Nanobody designs against a Pedobacter KTSC domain-containing protein

The starting design was a 126-residue nanobody that met its target, a KTSC domain-containing protein from Pedobacter, with its CDRs and part of its framework. Nothing here was measured: the structures and binding outcomes are all predictions.

Target sequence: MKTRLLNTRNKIVTPSSGTTNHVDYAEHKQVLEIAYTGGKTYHYYNVDLNVWNEYRTEVLNGGSSGVFVNTRIKPVYHNYEQIY

Starting nanobody: DVQLVESGGGLVQAGGSLRLSCAASGFTYDYNLMYWGRQAPGKGREWVSGILLRSPSTAYASSVKGRFTISRDNAKNTLYLQMNNLKPEDTALYYCVKVRLDDEDGDQGGPPESYWGQGTQVTVSS

Computed backbone of the complex, before any changes:
């Protein structure tokens, strides 16, 4: 079965978020995956590992995925693709 | 016409506290996000903390988490940043940004429309 989802060990499911259903990151490709609650999924390219580590730490410690993505990802990473 | 005016900056000794304010005025939509950024001399801009205005949830940069607290007063249309245990590394121009979010969170992957303040200087001496 072919899928465009990253499905890495970094995947975090975010059921309490009003913005994202899950986030994921492929370290060797530097690709950030965001599945939005509206049903669309995007890949953001050239996302540094440092930024992913901050995102993961914020989400796992109860911080807002929605704040992070809308302030740190969308305004900064303009190389992206809707995959679903 | 959205205007953002920051205040509360100043000179403070390391370990001290400051409270920054960002007064917002003008017509805006209800589904805005606000955040604080900072820029130290000779360095790039650094994101500090943000808050969703309608359903308050927050996020912090790891360098300030536990020391800084973002909050807002809806009646005054004002954003705050409480900064405790300040360090010389926190010296920077602090600015607030108001971000317009579409109602359809899953429809856009690109940068949302934003409005920027001029900033307030924070200087932390050792």
């Amino acid at each position: 079965m072919k899928t465009r989802l990253l499905n890495t060990r970094n995947k975090i499911v975010t059921p309490s978020s009003g913005t994202t259903n899950h986030v994921d990151y492929a370290e060797h490709k530097q690709v950030l995956e965001i599945a939005y609650t509206g049903g669309k999924t995007y890949h953001y390219y050239n996302v540094d590992l440092n930024v992913w580590n901050e995102y993961r730490t914020e989400v796992l410690n109860g911080g807002s995925s929605g704040v992070f993505v809308n302030t740190r990802i969308k305004p900064v990473y303009h190389n992206y693709e809707q995959i679903y | 016409d959205v205007q953002l005016v920051e205040s509360g900056g100043g000179l403070v000794q390391a370990g001290g506290s400051l409270r920054l304010s960002c007064a917002a005025s003008g017509f805006t939509y209800d589904y805005n996000l606000m955040y604080w950024g900072r820029q130290a001399p000779g360095k790039g801009r650094e994101w500090v903390s943000g808050i969703l205005l309608r359903s308050p949830s927050t996020a912090y940069a790891s360098s300030v988490k536990g020391r800084f607290t973002i909050s807002r007063d809806n009646a005054k249309n004002t954003l705050y940043l409480q900064m405790n245990n300040l360090k010389p590394e926190d010296t920077a121009l602090y600015y607030c940004v108001k971000v317009r979010l579409d109602d359809e969170d899953g429809d856009q992957g690109g940068p949302p429309e934003s409005y920027w303040g001029q900033g307030t200087q924070v200087t932390v001496s050792s």

Numbering runs sequentially along each chain, not by an antibody scheme. Binder L33, Y35, W47, L52, A59 and L101 lay against the helical target surface formed by V67 and N70 to R72. In CDR2, S57 hydrogen-bonded to target S64 and T58 paired with it backbone to backbone, while framework Y60 and K65 held target E58. In CDR3, D107, Q108 and G109 made backbone hydrogen bonds to target Y42, K74 and Y44, respectively, and P111 and P112 rested on target H78 and K74.

Each candidate carried swaps in the binder and was compared with the reference, the best design up to that point.

Candidate 1. T58K with D107Y lost to the reference in predicted binding. T58 in CDR2 had paired with the backbone of target S64, and D107 in CDR3 had a backbone hydrogen bond to target Y42. The variant could not be placed reliably on the target. Larger side chains may have disturbed either backbone fit, and the reference stayed.

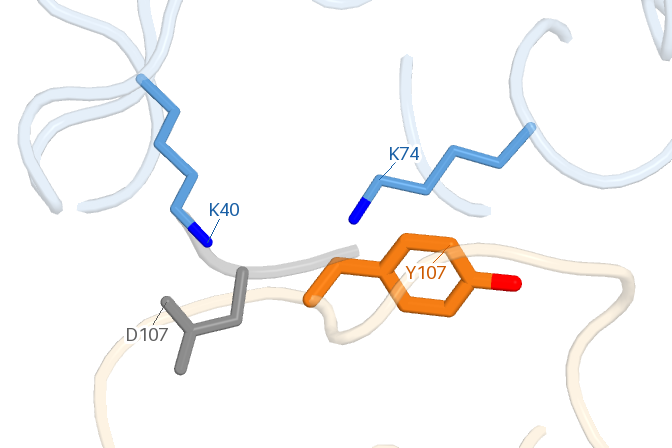
D107Y near target K40 and K74, with the variant overlaid on the earlier pose, the old side chain gray, the new one orange and target residues blue. Only one of the repeated predictions is pictured each time, with dashes for its possible hydrogen bonds; the description keeps to bonds found in a majority of the models.

Candidate 2. G109Y and P112N seemed, in the model, to disfavor complex formation. G109 had a backbone hydrogen bond to target Y44, and P112 lay against target K74. No dependable binding mode emerged, and neither swap was kept. Replacing a small, flexible glycine and a rigid proline together could have reshaped CDR3.

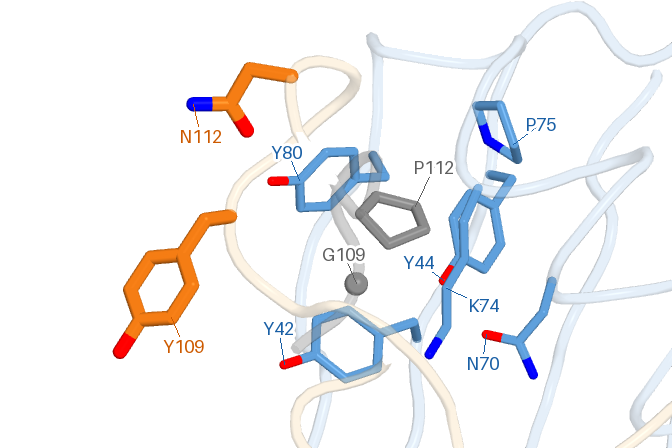
G109Y and P112N overlaid on the earlier pose, near target Y42, Y44, K74 and Y80.

Candidate 3. The I51N, D107E variant was predicted to bind less avidly than the reference. I51 in CDR2 had only grazed target V67, while D107 bonded to target Y42 through its backbone. The variant's placement was uncertain, and it was dropped. Glutamate preserved the charge at 107, so its extra length or the polar swap at 51 may have been responsible.

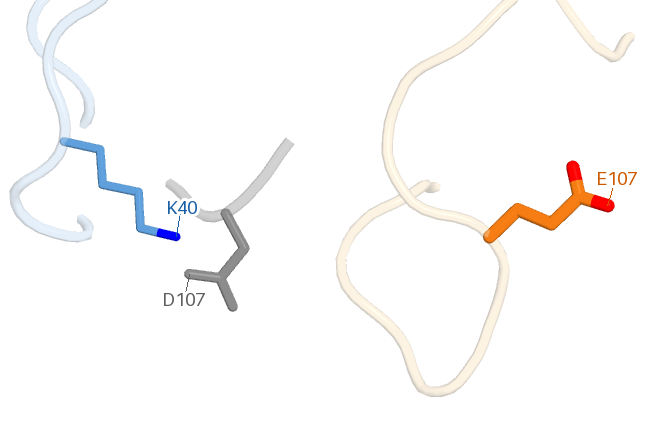
D107E overlaid on the earlier pose, beside target K40.

Candidate 4. With I51R and L52G, predicted binding was about flat against the reference. I51 had brushed target V67 and L52 had packed against it; the nanobody now shifted, leaving both new residues just touching target R72. Binder L33 and W47 lost their hold on target T71, while Y35 gained target P75 and W47 gained target V76. The exchange apparently evened out, and the reference was retained.

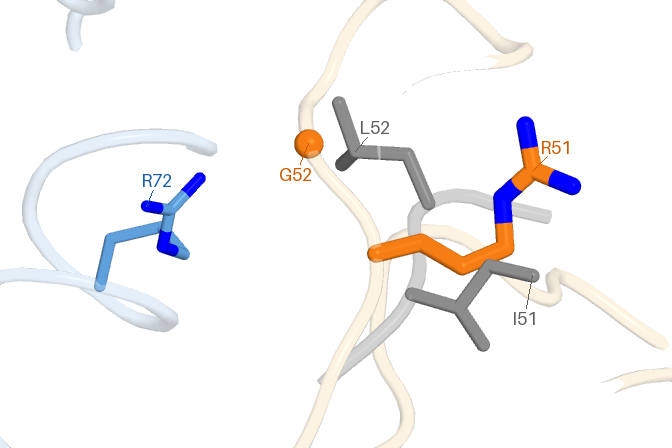
I51R and L52G near target R72, with the old binder overlaid on the new pose.

Candidate 5. Following L101F and G109S, predicted binding was reduced. L101 in CDR3 had rested on target N70, and the G109 backbone had bonded to target Y44. The model found no convincing complex, so the pair was discarded. Even serine narrows the backbone shapes open to glycine, though the bulkier phenylalanine could equally have been at fault.

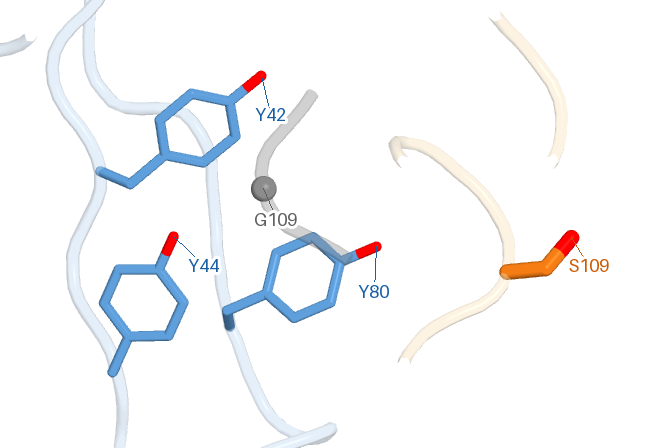
G109S overlaid on the earlier pose, near target Y42, Y44 and Y80.

Candidate 6. For G106V, D107L and G109I, the predicted advantage went to the reference. G106 had skimmed target Y36 and K40, and the backbones at 107 and 109 had bonded to target Y42 and Y44. The variant had no trustworthy placement and was set aside. Branched, nonpolar side chains may have hindered a loop that approached these tyrosines with its main chain.

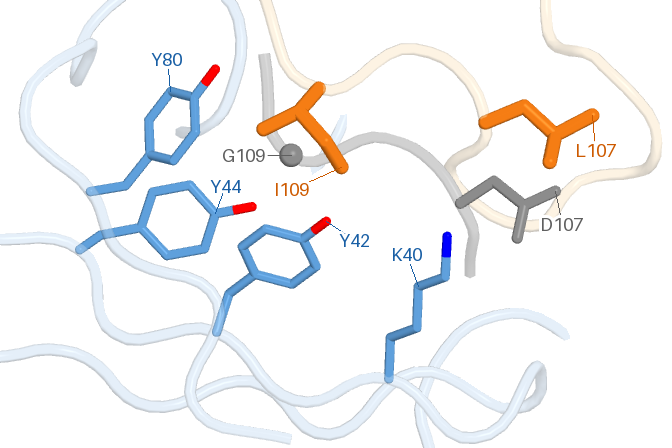
G109I and D107L with target K40, Y42, Y44 and Y80.

Candidate 7. S57R, G110M and S114Q seemed, in the model, to favor complex formation strongly, and this design became the reference. R57 gave up the serine's hydrogen bond to target S64 and lightly touched target S16 to G18, S64 and V67. M110 kept the glycine's faint contact with target K74 and Y80 and also reached Y42. Q114 settled on target P75, where serine had made no steady contact. Elsewhere, binder W47 and A59 gained target F68, and binder S62 gained a backbone hydrogen bond to target E54. Longer side chains may have helped seat the nanobody more fully, but no single swap could be credited.

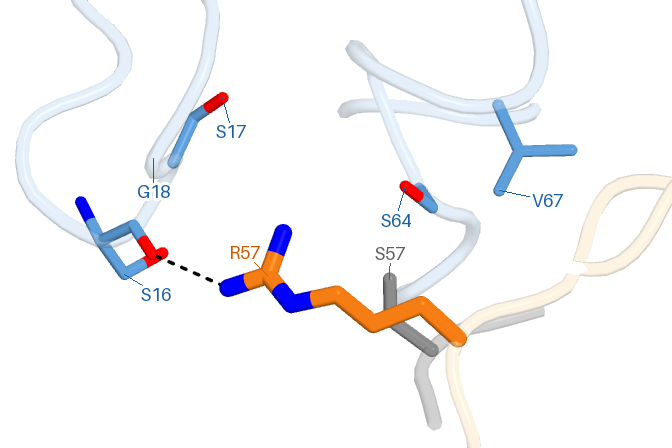
S57R with target S16, S17, G18, S64 and V67.

Candidate 8. The L52N, G106T variant was predicted to bind far more avidly than the reference and replaced it. Position 52 only grazed target V67, both before and after. G106 had formed a backbone hydrogen bond to target K74 in the outgoing reference, whereas T106 had no lasting target contact. Binder L33 also lost target V67, and D105 lost target G18. These contacts did not explain the gain; an effect on loop shape was one possibility.

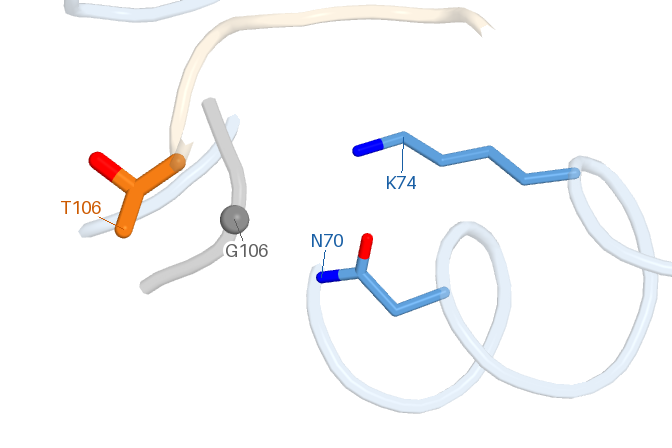
G106T with target N70 and K74.

Candidate 9. With V99Q, Q108T and G109L, predicted binding was sharply down. Valine 99 had brushed target N70 and T71, and glutamine there bonded to the N70 backbone and packed against T71. However, T108 lost the backbone hydrogen bond to target K74. L109 traded the bond to target Y44 for one to Y80, plus packing on Y42. Binder S62 lost its backbone bond to target E54, and M110 came off target Y80. The new contacts apparently could not replace the old arrangement, and none of the swaps was kept.

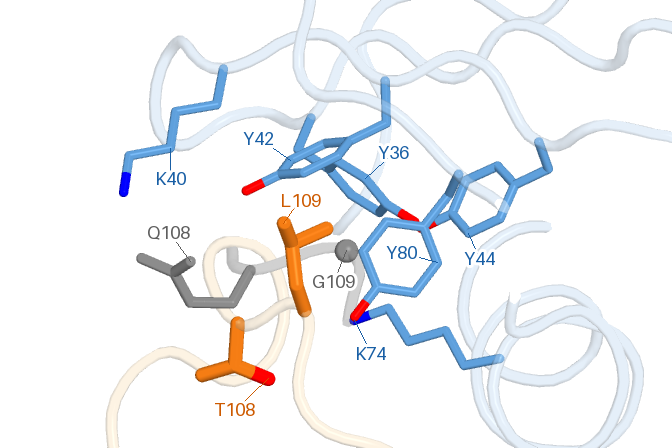
G109L and Q108T with target Y42, Y44, K74 and Y80.

Candidate 10. After V99T, D107G and P111E, predicted binding was greatly reduced. In the reference, V99 lay at the edge of target N70 and T71, D107 sat against target G38 and K40, and P111 against target H78 and Y80. No reliable complex was obtained, and the reference stood. Adding glycine and removing proline may have loosened CDR3, and position 107 also lost a negative charge beside a target lysine.

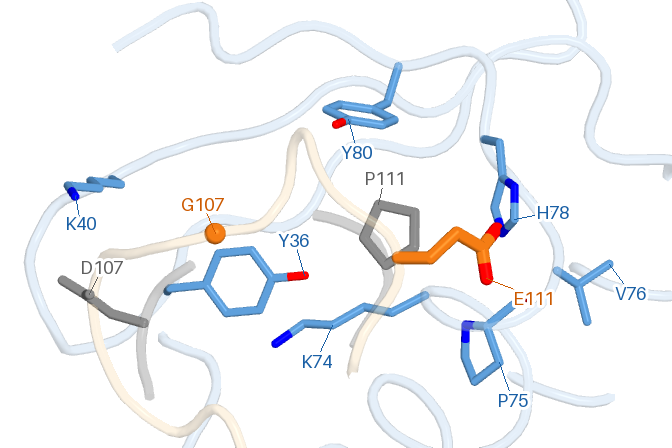
D107G and P111E overlaid on the earlier pose, near target K40, H78 and Y80.

Candidate 11. Y35H, R57M and T58P left a large predicted advantage with the reference. Y35 in CDR1 had covered target T71, R57 had leaned on target S64, and T58 had paired with the S64 backbone. The variant could not be positioned with confidence and was dropped. Proline lacks a backbone NH and could have broken that pairing, although the other swaps may have contributed.

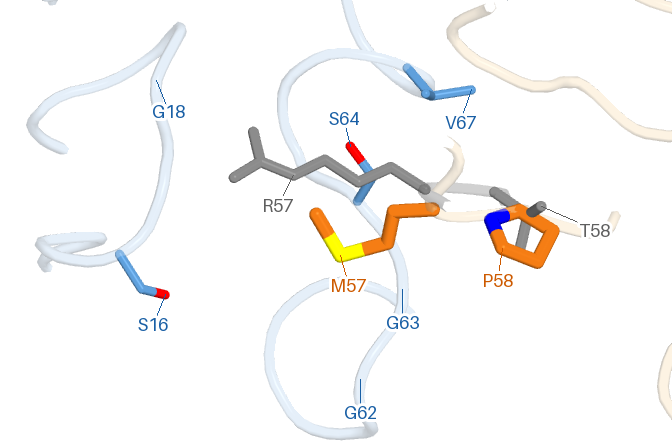
T58P and R57M overlaid on the earlier pose, near target G63, S64 and V67.

Candidate 12. G109L and P111E seemed, in the model, to disfavor complex formation. The backbone hydrogen bond at 109 moved from target Y44 to K74. E111 hydrogen-bonded to target Y80 and packed against it, but lacked the proline's contact with H78. Binder D107 gained target Y36, and M110 gained target Y36 and Y42, while Q108 lost its bond to target K74 and P112 left target P75. As in candidate 9, leucine at 109 came with rearranged CDR3 contacts that seemingly fitted less well, and the reference remained.

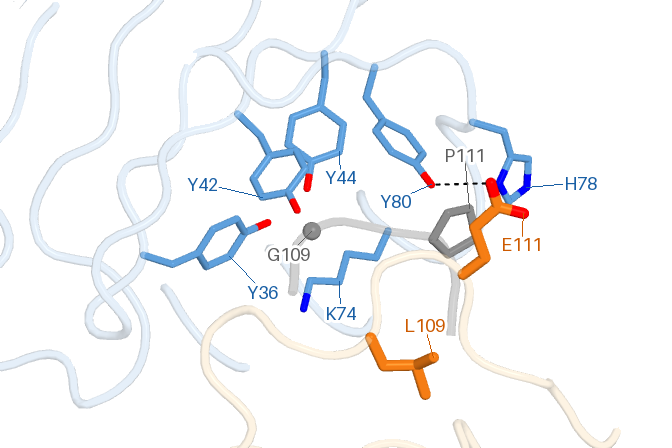
P111E and G109L with target Y44, K74, H78 and Y80.

Candidate 13. The L33Q, R57S, T58F variant was predicted to bind far less avidly and was not kept. L33 in CDR1 had rested on target N70, and R57 and T58 had both met target S64. No credible binding mode was found. Serine at 57 had been compatible with the starting complex, so the polar swap at 33 or the large ring at 58 seemed likelier to have unseated the nanobody.

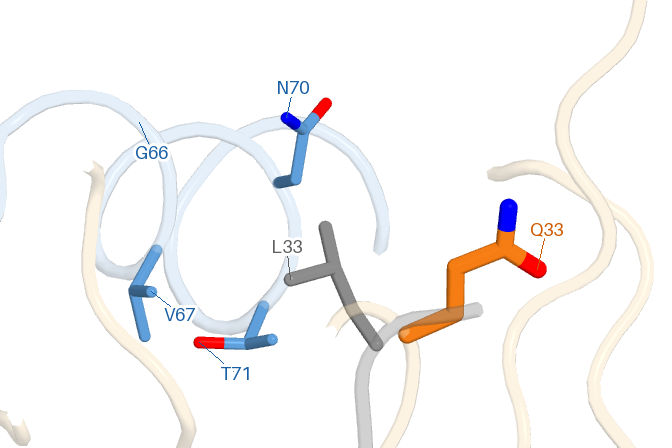
L33Q overlaid on the earlier pose, near target V67, N70 and T71.

Candidate 14. With M34T and Y35Q, predicted binding was far below that of the reference. M34 had only skirted target T71, while Y35 lay directly against it. The variant's position was unresolved, and it was discarded. Glutamine may have been a poor substitute for the aromatic surface, and position 34, which usually points into a nanobody's core, may have affected the fold.

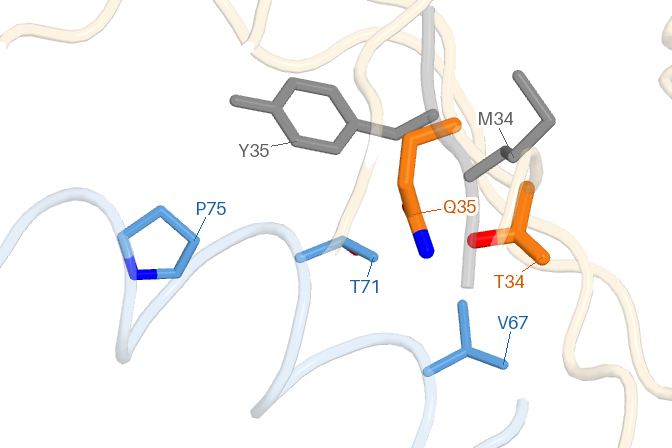
Y35Q and M34T overlaid on the earlier pose, near target V67, T71 and P75.

Candidate 15. Following M34N, T106Y and Q108E, predicted binding was much reduced. N34 lost the methionine's slight contact with target T71. Y106 brushed target G18, T19 and Y36, where threonine had made no steady contact. E108 kept the backbone bond to target K74 and added a salt bridge to target K40. These contacts did not account for the decline, though a polar residue at the normally buried position 34 might have. The reference was unchanged.

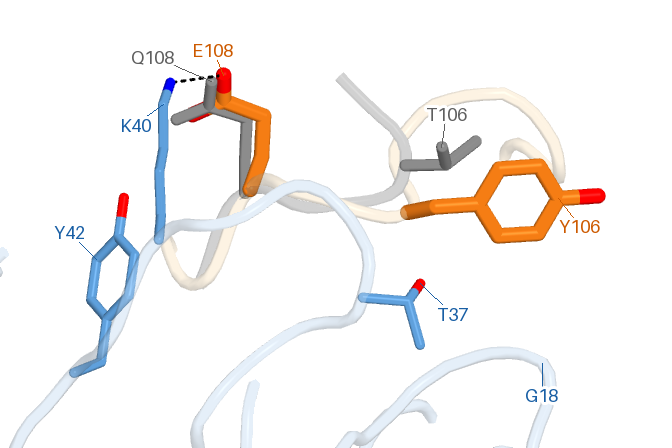
Q108E and T106Y with target G18, T37, K40 and Y42.

Candidate 16. For Y35K with R57T, the predicted advantage lay heavily with the reference. Y35 had packed against target T71 and R57 against target S64, and the variant had no dependable placement. Lysine put a charge where an aromatic ring had been, and threonine shortened the reach at 57. Either could have mattered, and neither was kept.

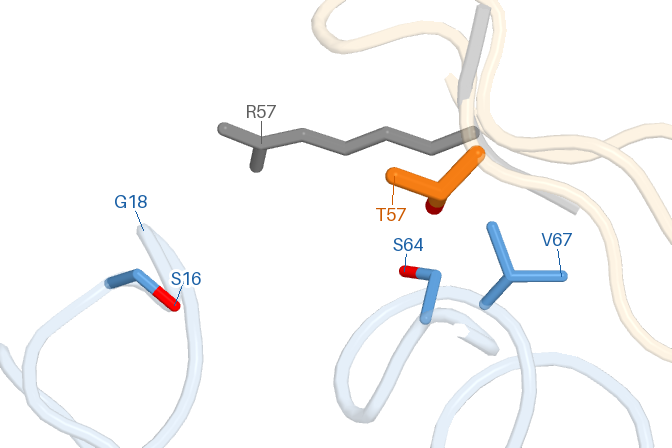
R57T overlaid on the earlier pose, near target S16, G18, S64 and V67.

The best design overall was candidate 8, carrying L52N, S57R, G106T, G110M and S114Q. It was predicted to bind far better than the starting nanobody, with a confidently modelled interface.

Final nanobody: DVQLVESGGGLVQAGGSLRLSCAASGFTYDYNLMYWGRQAPGKGREWVSGINLRSPRTAYASSVKGRFTISRDNAKNTLYLQMNNLKPEDTALYYCVKVRLDDEDTDQGMPPEQYWGQGTQVTVSS

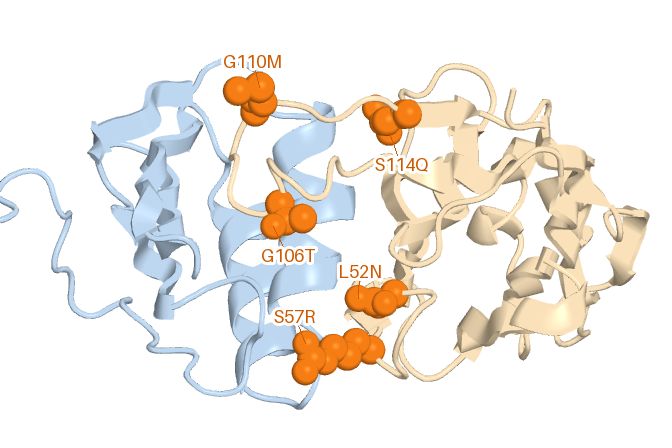
The whole final complex, with the target pale blue, the binder pale orange and the side chains that differ from the start as orange spheres.

Because swaps always came in groups, what this target wanted could only be inferred. On its helical surface, the predictions favored aromatic and nonpolar side chains: binder Y35 on target T71, W47 on F68, T71 and R72, L33 and L101 on N70, and a small A59 against E58, V67 and F68. Alongside these, they favored binder T58 paired with the target S64 backbone and R57 packed next to it. Framework Y60 and K65 held target E58, and framework S62 held target E54.

In CDR3, the predictions favored aspartate at 107 beside target K40, the Q108 backbone bonded to target K74, and glycine at 109 bonded to target Y44. Binder M110, P111, P112 and Q114 supplied packing across target Y80, H78, K74 and P75. N52 and T106 belonged to the favored design despite making little or no contact.

The predictions argued against replacing binder M34, Y35, T58, D107 or G109, or the prolines at 111 and 112, since every candidate that did so fared worse. They also gave no reason to add a hydrogen bond or salt bridge at the expense of the existing loop fit.